# Changes to a minibinder against a DUF4440 domain-containing protein

One aspartate stood out in this site, a charged strand residue in a surface rich in methionine and leucine. It belonged to our target, a DUF4440 domain-containing protein from Bacteroidota, possibly a single domain of it.

Here is the target: MKKIFGLLLTALFPLLLHAQNPVVVKQQATIMAQSMTKGDYKTLINYTYPKAVQLVGGKEKMISLITTGMEQMKAAKINFESVTVGDPGKFYKAGKEIHCLLPETLIMSSPKGRIAMHSHLLAVSADGGKNWSFLDLNNSGADKVSQLIPNFNPQLKIPATTTEPLQ

And here is the starting minibinder, 86 residues long: EDDEVESFYILGGLEVVKFKKKKRADKAVEVLSYVLGDDLDDLELLDSDEDDDDSATYYYKYNGKEYFVIVFDDDDDLIALVVEIS

Modelled complex:
Amino acid sequence: MKKIFGLLLTALFPLLLHAQNPVVVKQQATIMAQSMTKGDYKTLINYTYPKAVQLVGGKEKMISLITTGMEQMKAAKINFESVTVGDPGKFYKAGKEIHCLLPETLIMSSPKGRIAMHSHLLAVSADGGKNWSFLDLNNSGADKVSQLIPNFNPQLKIPATTTEPLQ
Amino acid sequence: EDDEVESFYILGGLEVVKFKKKKRADKAVEVLSYVLGDDLDDLELLDSDEDDDDSATYYYKYNGKEYFVIVFDDDDDLIALVVEIS
């Protein structure tokens, strides 16, 4: 009967999983989402996936473009009323990175009324889930995704974005 | 067409589009054609504003939807923002 005790202890050891902290990624996604509606575009771009920022020409360039674009949208009475994020899904190993999806809902207004967009943020961490950056790929094709995000795990399926009128 | 184009979304509602190093005649229409994957037959221009030195804006209707396009043309590349508004 004493031999059963030793087997039980060894069987528990392999069950230790590296659990990612879903609170951290959701907190950072929420900060990014709120920065959009607050007009804090420095924070918005600091949370944007770095290769996307580099594609545009760096943080200063991208902050300038987004600031001007949002001013033009506001002049046309187009506003992002709210951006909210849900709980992260499964965490995927993606080379040396960790990826997950968070559902997001965007409410936008214009002179024609209000719409809701339901999409997903791809969250990327290169440091074991400590710091996250985000991008929405809006169901882009696999070739386009892999060019921008070379470590992307193809088992991570991005649901289609849906749009609906609110009025 | 041998244009090199990259695009991505910020928070689902704002698409950033970059065209590499090519002179273009109808920049906003070409951007929207790329975004929609369509030749844009029957595209309606509802409004535009080209008075700003830093950017131009274009308000389109296509297939029962409306789009706002902001075009920046201040360096070697064409960069645009695209938003679906209805």

That aspartate, Asp136, formed a backbone hydrogen bond with the binder's first strand. Every structure and outcome here was computed, not measured. Each step changed binder residues in the best design so far, which I'll call the template.

1. We began with Leu14→Val/Tyr34→Phe/Ile70→Val, which ranked below the template for predicted binding. Position 14 traded target Met70 for Phe80, Phe34 lacked the hydrogen bond to target Lys144, and Val70 added target Gln72. Shorter side chains or the missing hydroxyl might explain the loss, but no change was isolated.

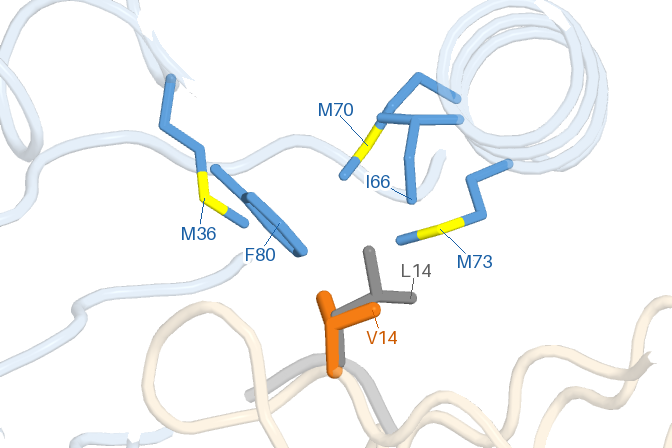
Leu14→Val, with the old side chain gray, the new one orange, and target residues including Met70 and Phe80 blue. These views use one predicted model apiece and draw its polar contacts as dashes; the description keeps to bonds found in a majority of the models.

2. Under Phe72→Gln, interaction with the target was predicted to be strongly disfavoured. On the binder's fifth strand, glutamine still lay against target Leu65 and Thr68, and even hydrogen-bonded to the Leu65 backbone. Apparently that bond could not replace a broad, nonpolar ring against this helix.

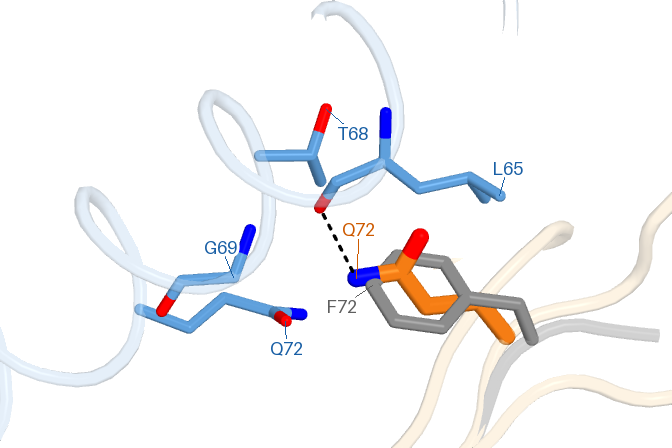
Phe72→Gln beside target Leu65, Thr68, Gly69 and Gln72.

3. Leu11→Gly weakened modelled binding. From the first strand, leucine had reached into a pocket of target Met32, Ala33, Met36, Leu44, Val83 and Leu121. Glycine, having no side chain, only grazed the target and presumably left that pocket empty.

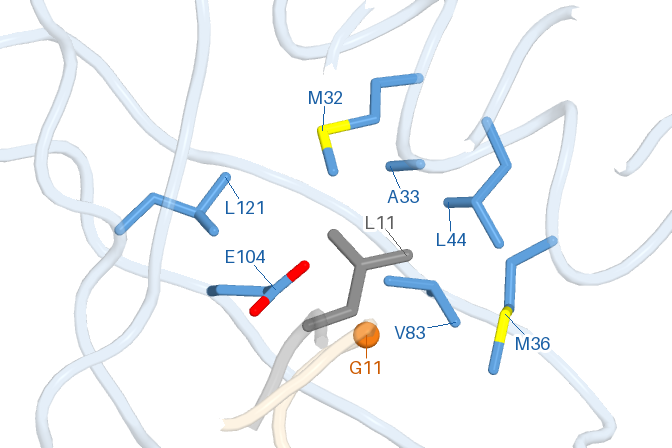
Leu11→Gly among target residues including Met32, Met36 and Leu44.

4. With Asp74→Phe, the predicted interaction benefited. This loop position gave up a salt bridge to target Lys61 and instead rested against both Lys61 and Leu65. Covering their nonpolar carbons was probably worth more than the charge pair. This variant became the template.

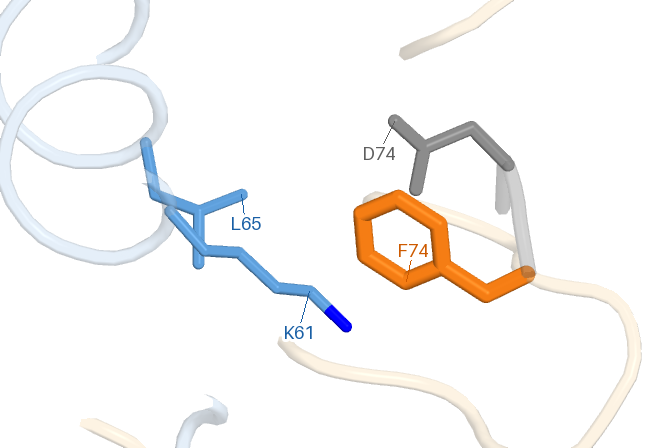
Asp74→Phe beside target Lys61 and Leu65.

5. After Ile10→Leu/Leu11→Met/Gly13→Asn, computed binding was better than the template's. Leu10 kept target Leu44, Met62 and Ile66 and added Ile45 and Thr48. Met11 retained only part of its pocket, while Asn13 settled against target Met117. Fuller packing at position 10 may have helped, though the credit cannot be divided. All three changes were carried forward.

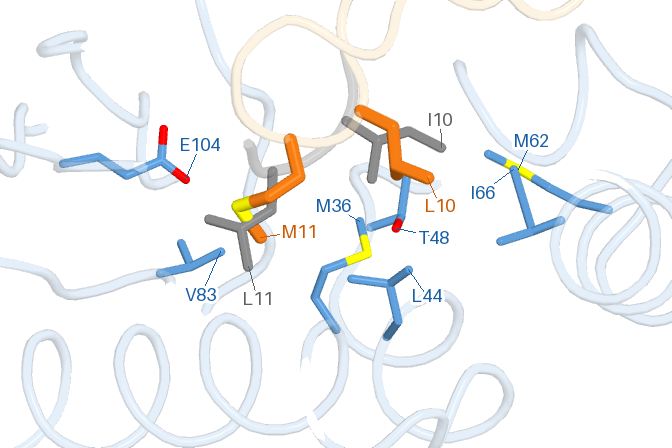
Ile10→Leu/Leu11→Met among target residues including Met36, Leu44 and Thr48.

6. Benchmarked against the template, Gly64→Asp ranked about equally for predicted binding. Neither residue made lasting contact with the target from this loop, which probably explains the indifference. The template stayed as it was.

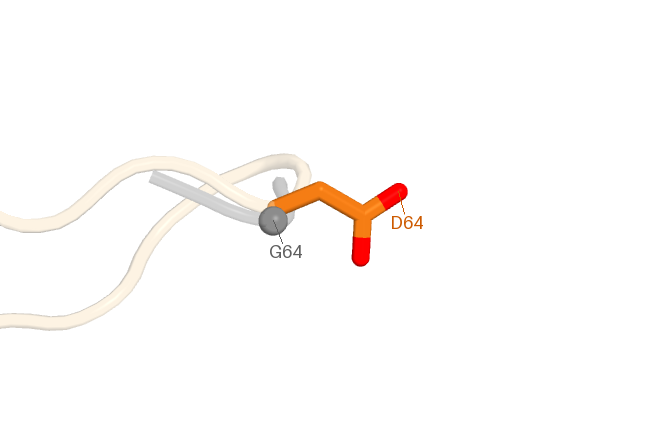
Gly64→Asp, with no target residue near enough to draw.

7. Phe72→Gln came up again, now on the newer template, and the modelled interaction was strongly disfavoured. Glutamine once more touched target Leu65 and Thr68 and bonded to the Leu65 backbone. The binder's nearby Phe74 evidently could not cover for the missing ring.

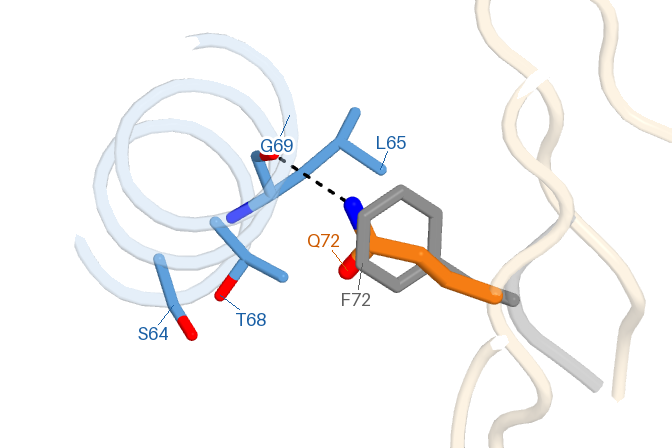
Phe72→Gln beside target Ser64, Leu65, Thr68 and Gly69.

8. Ser55→Val had essentially no effect on predicted binding. This loop residue exchanged a hydrogen bond to target Gln72 for packing against target Thr68, perhaps an even trade. The change was not kept.

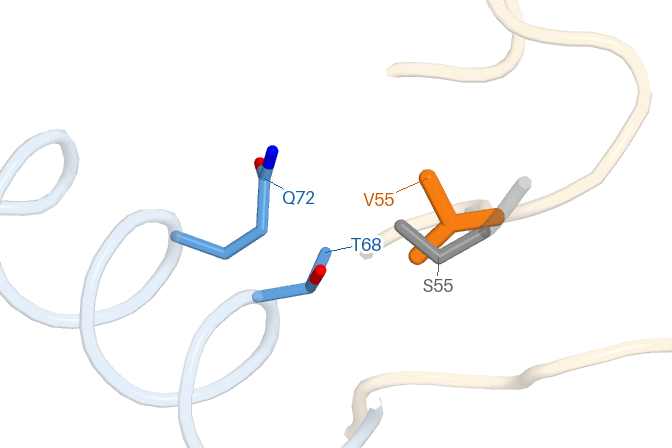
Ser55→Val beside target Thr68 and Gln72.

9. With Tyr9→Asn/Tyr59→Phe/Asp77→Phe, the computed interaction suffered badly. Asn9 preserved the backbone bond to target Asp136, and Phe59 gained packing against target Ala76 and Ile78. Phe77, however, lost the salt bridge to target Lys61 and found no steady replacement. That loss, or the smaller side chain at position 9, could have been responsible.

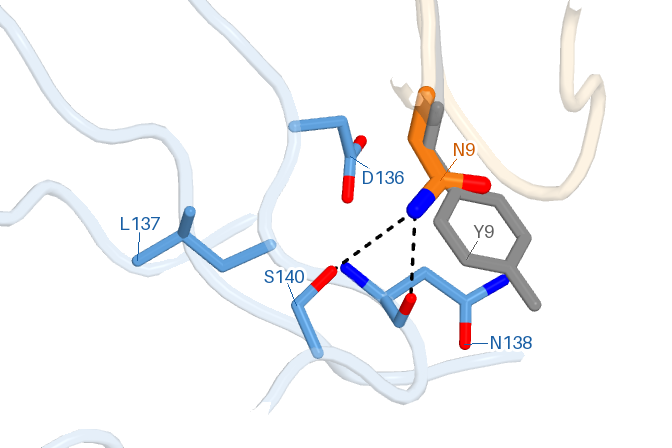
Tyr9→Asn beside target Asp136, Leu137, Asn138 and Ser140.

10. After Glu84→Gln, expected binding was on par with the template's. Both residues merely brushed target Met108 and Ile115 from the sixth strand, so the charge seemed to matter little. The template kept its glutamate.

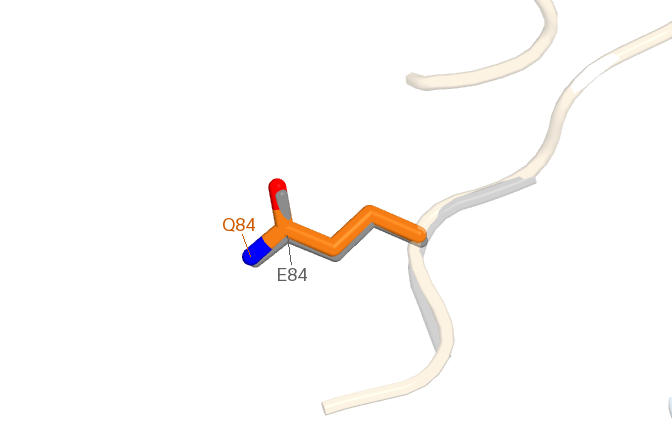
Glu84→Gln, with no target residue close enough to show.

11. Set against the template, Asp52→Glu/Ile70→Val/Leu81→Arg ranked far lower for predicted binding. Glu52 found no steady partner, Val70 moved from target Gly69 to Gln72 and Met73, and Arg81 left target Ile66 for Met73. The whole binder shifted, shedding several first-strand contacts. A long, charged side chain on a nonpolar patch is a plausible cause, though it was not tested alone.

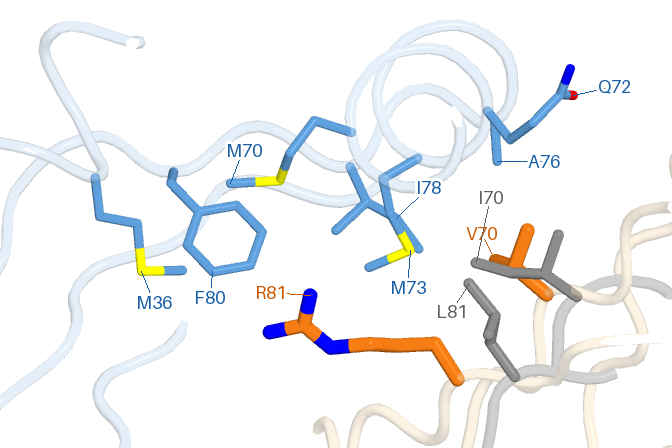
Ile70→Val/Leu81→Arg near target Met70, Gln72 and Met73, with the old binder laid onto the new pose.

12. Under Phe68→His, the interaction was predicted to be heavily disfavoured. The fifth-strand phenylalanine had spanned target Gln72, Met73, Ala76 and Ile78, whereas histidine held only Ile78. A smaller, more polar ring apparently suited this largely greasy patch poorly.

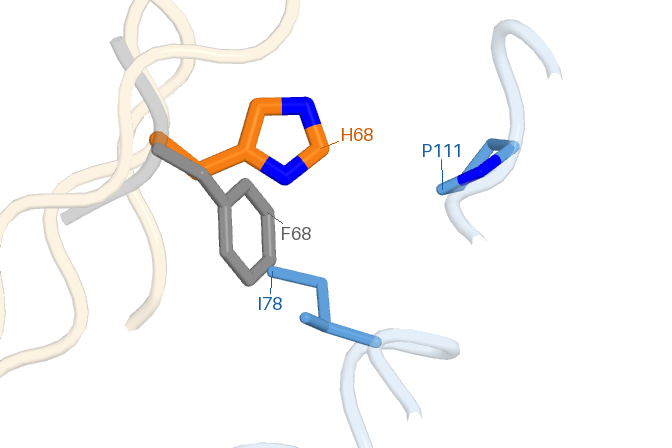
Phe68→His near target Ile78 and Pro111, with the old binder laid onto the new pose.

13. Glu6→Arg/Ser7→Trp/Ser86→Glu greatly weakened predicted binding. Previously, Glu6 had leaned on target Leu55, Ser7 had hydrogen-bonded to target Lys144, and Ser86 had touched target Lys112. The variant could not be placed reliably on the target, so its contacts offered no explanation.

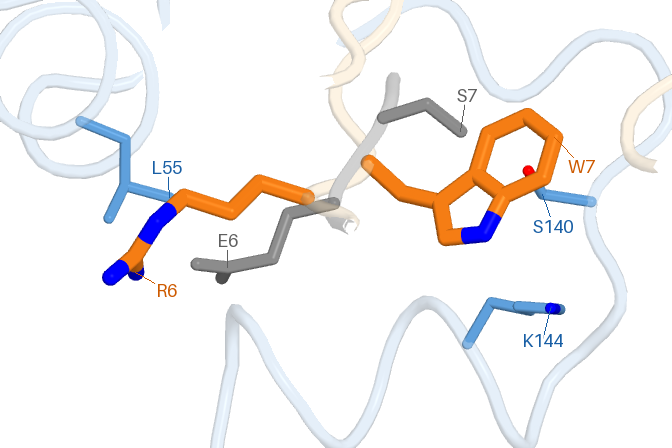
Glu6→Arg/Ser7→Trp with target Leu55, Ser140 and Lys144.

14. With Met11→Lys, the modelled interaction was largely unaffected. Lysine retained packing against target Met32, Met36 and Val83 and added salt bridges to target Glu104 and Asp136. Meanwhile, binder Tyr9 lost its backbone bond to Asp136, and binder Leu10 lost target Thr48. Gains and losses may have cancelled, and methionine stayed.

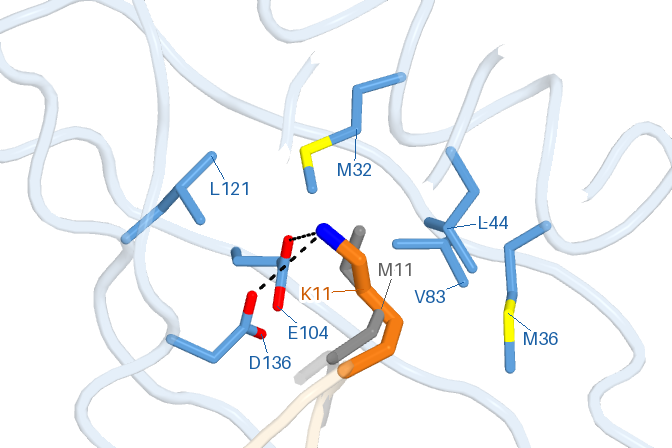
Met11→Lys among target residues including Met36, Glu104 and Asp136.

15. After Phe8→Tyr/Leu10→Gln/Ile79→Ala, computed binding was far worse than the template's. Phe8 had nestled among target Ala52, Leu55, Val56, Met62, Leu135 and Leu148. Now neither Tyr8 nor Gln10 held a steady contact, and Ala79 scarcely reached target Leu65. The binder shifted and lost Tyr9's bond to target Asp136. Together, added polarity and lost bulk probably undermined the hydrophobic anchoring.

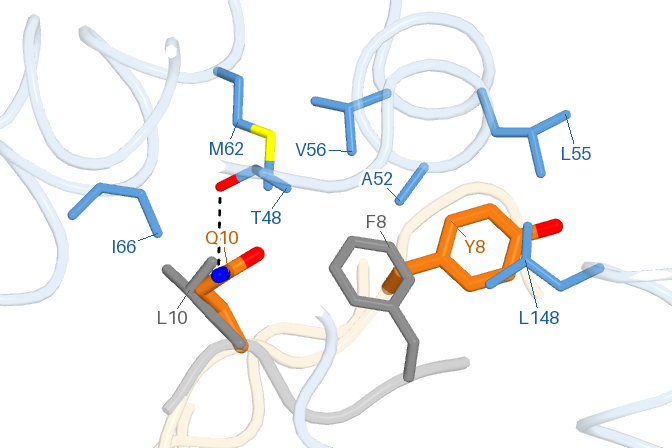
Phe8→Tyr/Leu10→Gln with target residues including Thr48, Leu55 and Met62.

16. Compared with the template, Leu10→Ile/Met11→Leu/Asn13→Ile ranked far lower for predicted binding. Positions 10 and 11 returned to their starting residues, with Ile10 losing target Ile45 and Thr48. Ile13 left target Met117 for Phe80 and Leu106, while binder Gly12 lost its bond to target Asn138. Both the reversions and a disturbed loop may have contributed.

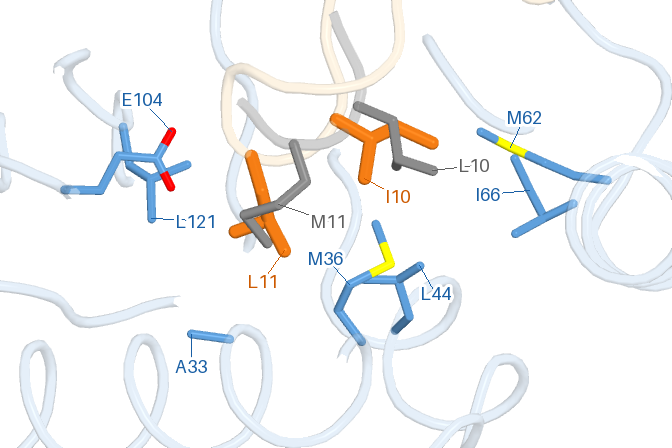
Leu10→Ile/Met11→Leu among target residues including Met36, Leu44 and Met62.

17. Under Phe68→Ala, the computed interaction was sharply disfavoured. Alanine lost target Gln72, Met73 and Ala76 and hardly reached Ile78. Even distant contacts disappeared, including binder Ser7's bond to target Lys144. Taken with the histidine result, this suggested a need for a large nonpolar side chain.

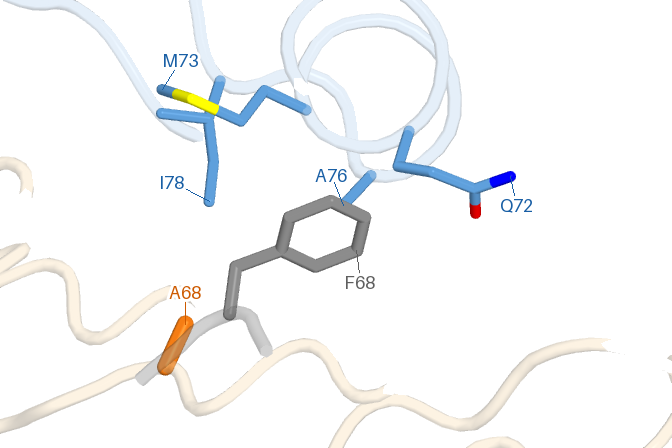
Phe68→Ala beside target Gln72, Met73, Ala76 and Ile78.

18. Gly12→Leu greatly weakened modelled binding. Leucine kept the backbone bonds to target Asp136 and Asn138 and added packing against target Glu104, Leu106, Met117 and Ser119, so the contacts did not explain the result. Perhaps this loop needed glycine's small size or backbone freedom.

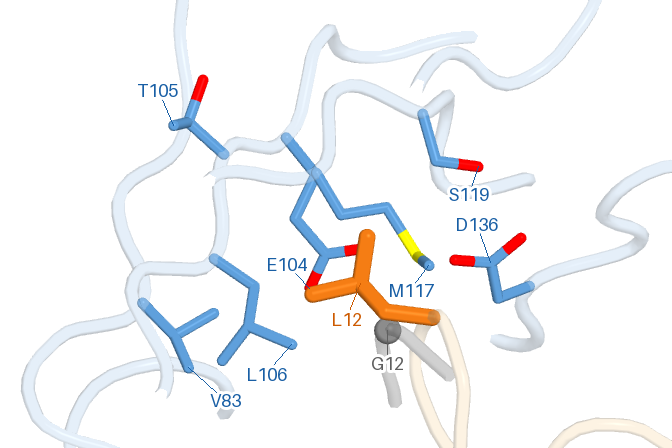
Gly12→Leu among target residues including Glu104, Leu106 and Met117.

The best design overall was therefore the template from step 5, carrying Ile10→Leu/Leu11→Met/Gly13→Asn/Asp74→Phe. It was predicted to bind better than the starting design, and its interface was modelled with confidence.

Here is its sequence: EDDEVESFYLMGNLEVVKFKKKKRADKAVEVLSYVLGDDLDDLELLDSDEDDDDSATYYYKYNGKEYFVIVFDFDDDLIALVVEIS

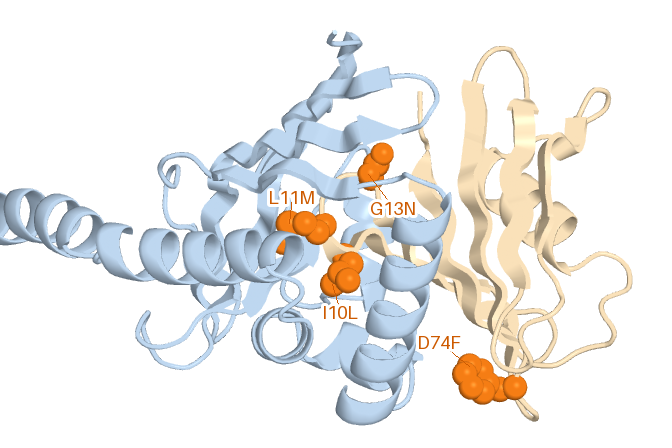
The whole final complex, with the target pale blue, the binder pale orange, and side chains that differ from the start as orange spheres.

So what did this target want? On the binder's first strand, the predictions favoured nonpolar anchors at Phe8 and Leu10, although the evidence came from combined changes. Position 11 did best with a side chain long enough to reach target Met32 and Met36, with methionine and lysine faring alike. Binder Tyr9 and Gly12 supplied backbone bonds to target Asp136, with Asn13 alongside on target Met117.

Along the target's helix, the predictions favoured phenylalanine at binder positions 68, 72 and 74, supported by nonpolar Ile79 and Leu81 and by Asp77's salt bridge to target Lys61. They argued against polar replacements at 68 or 72, stripping the side chain from 11 or 68, and adding bulk at 12. Less directly, they also discouraged polarity at 8 and 10 and charge at 81. Overall, they favoured well-fitted nonpolar packing, and an extra hydrogen bond or salt bridge was no guarantee of a gain.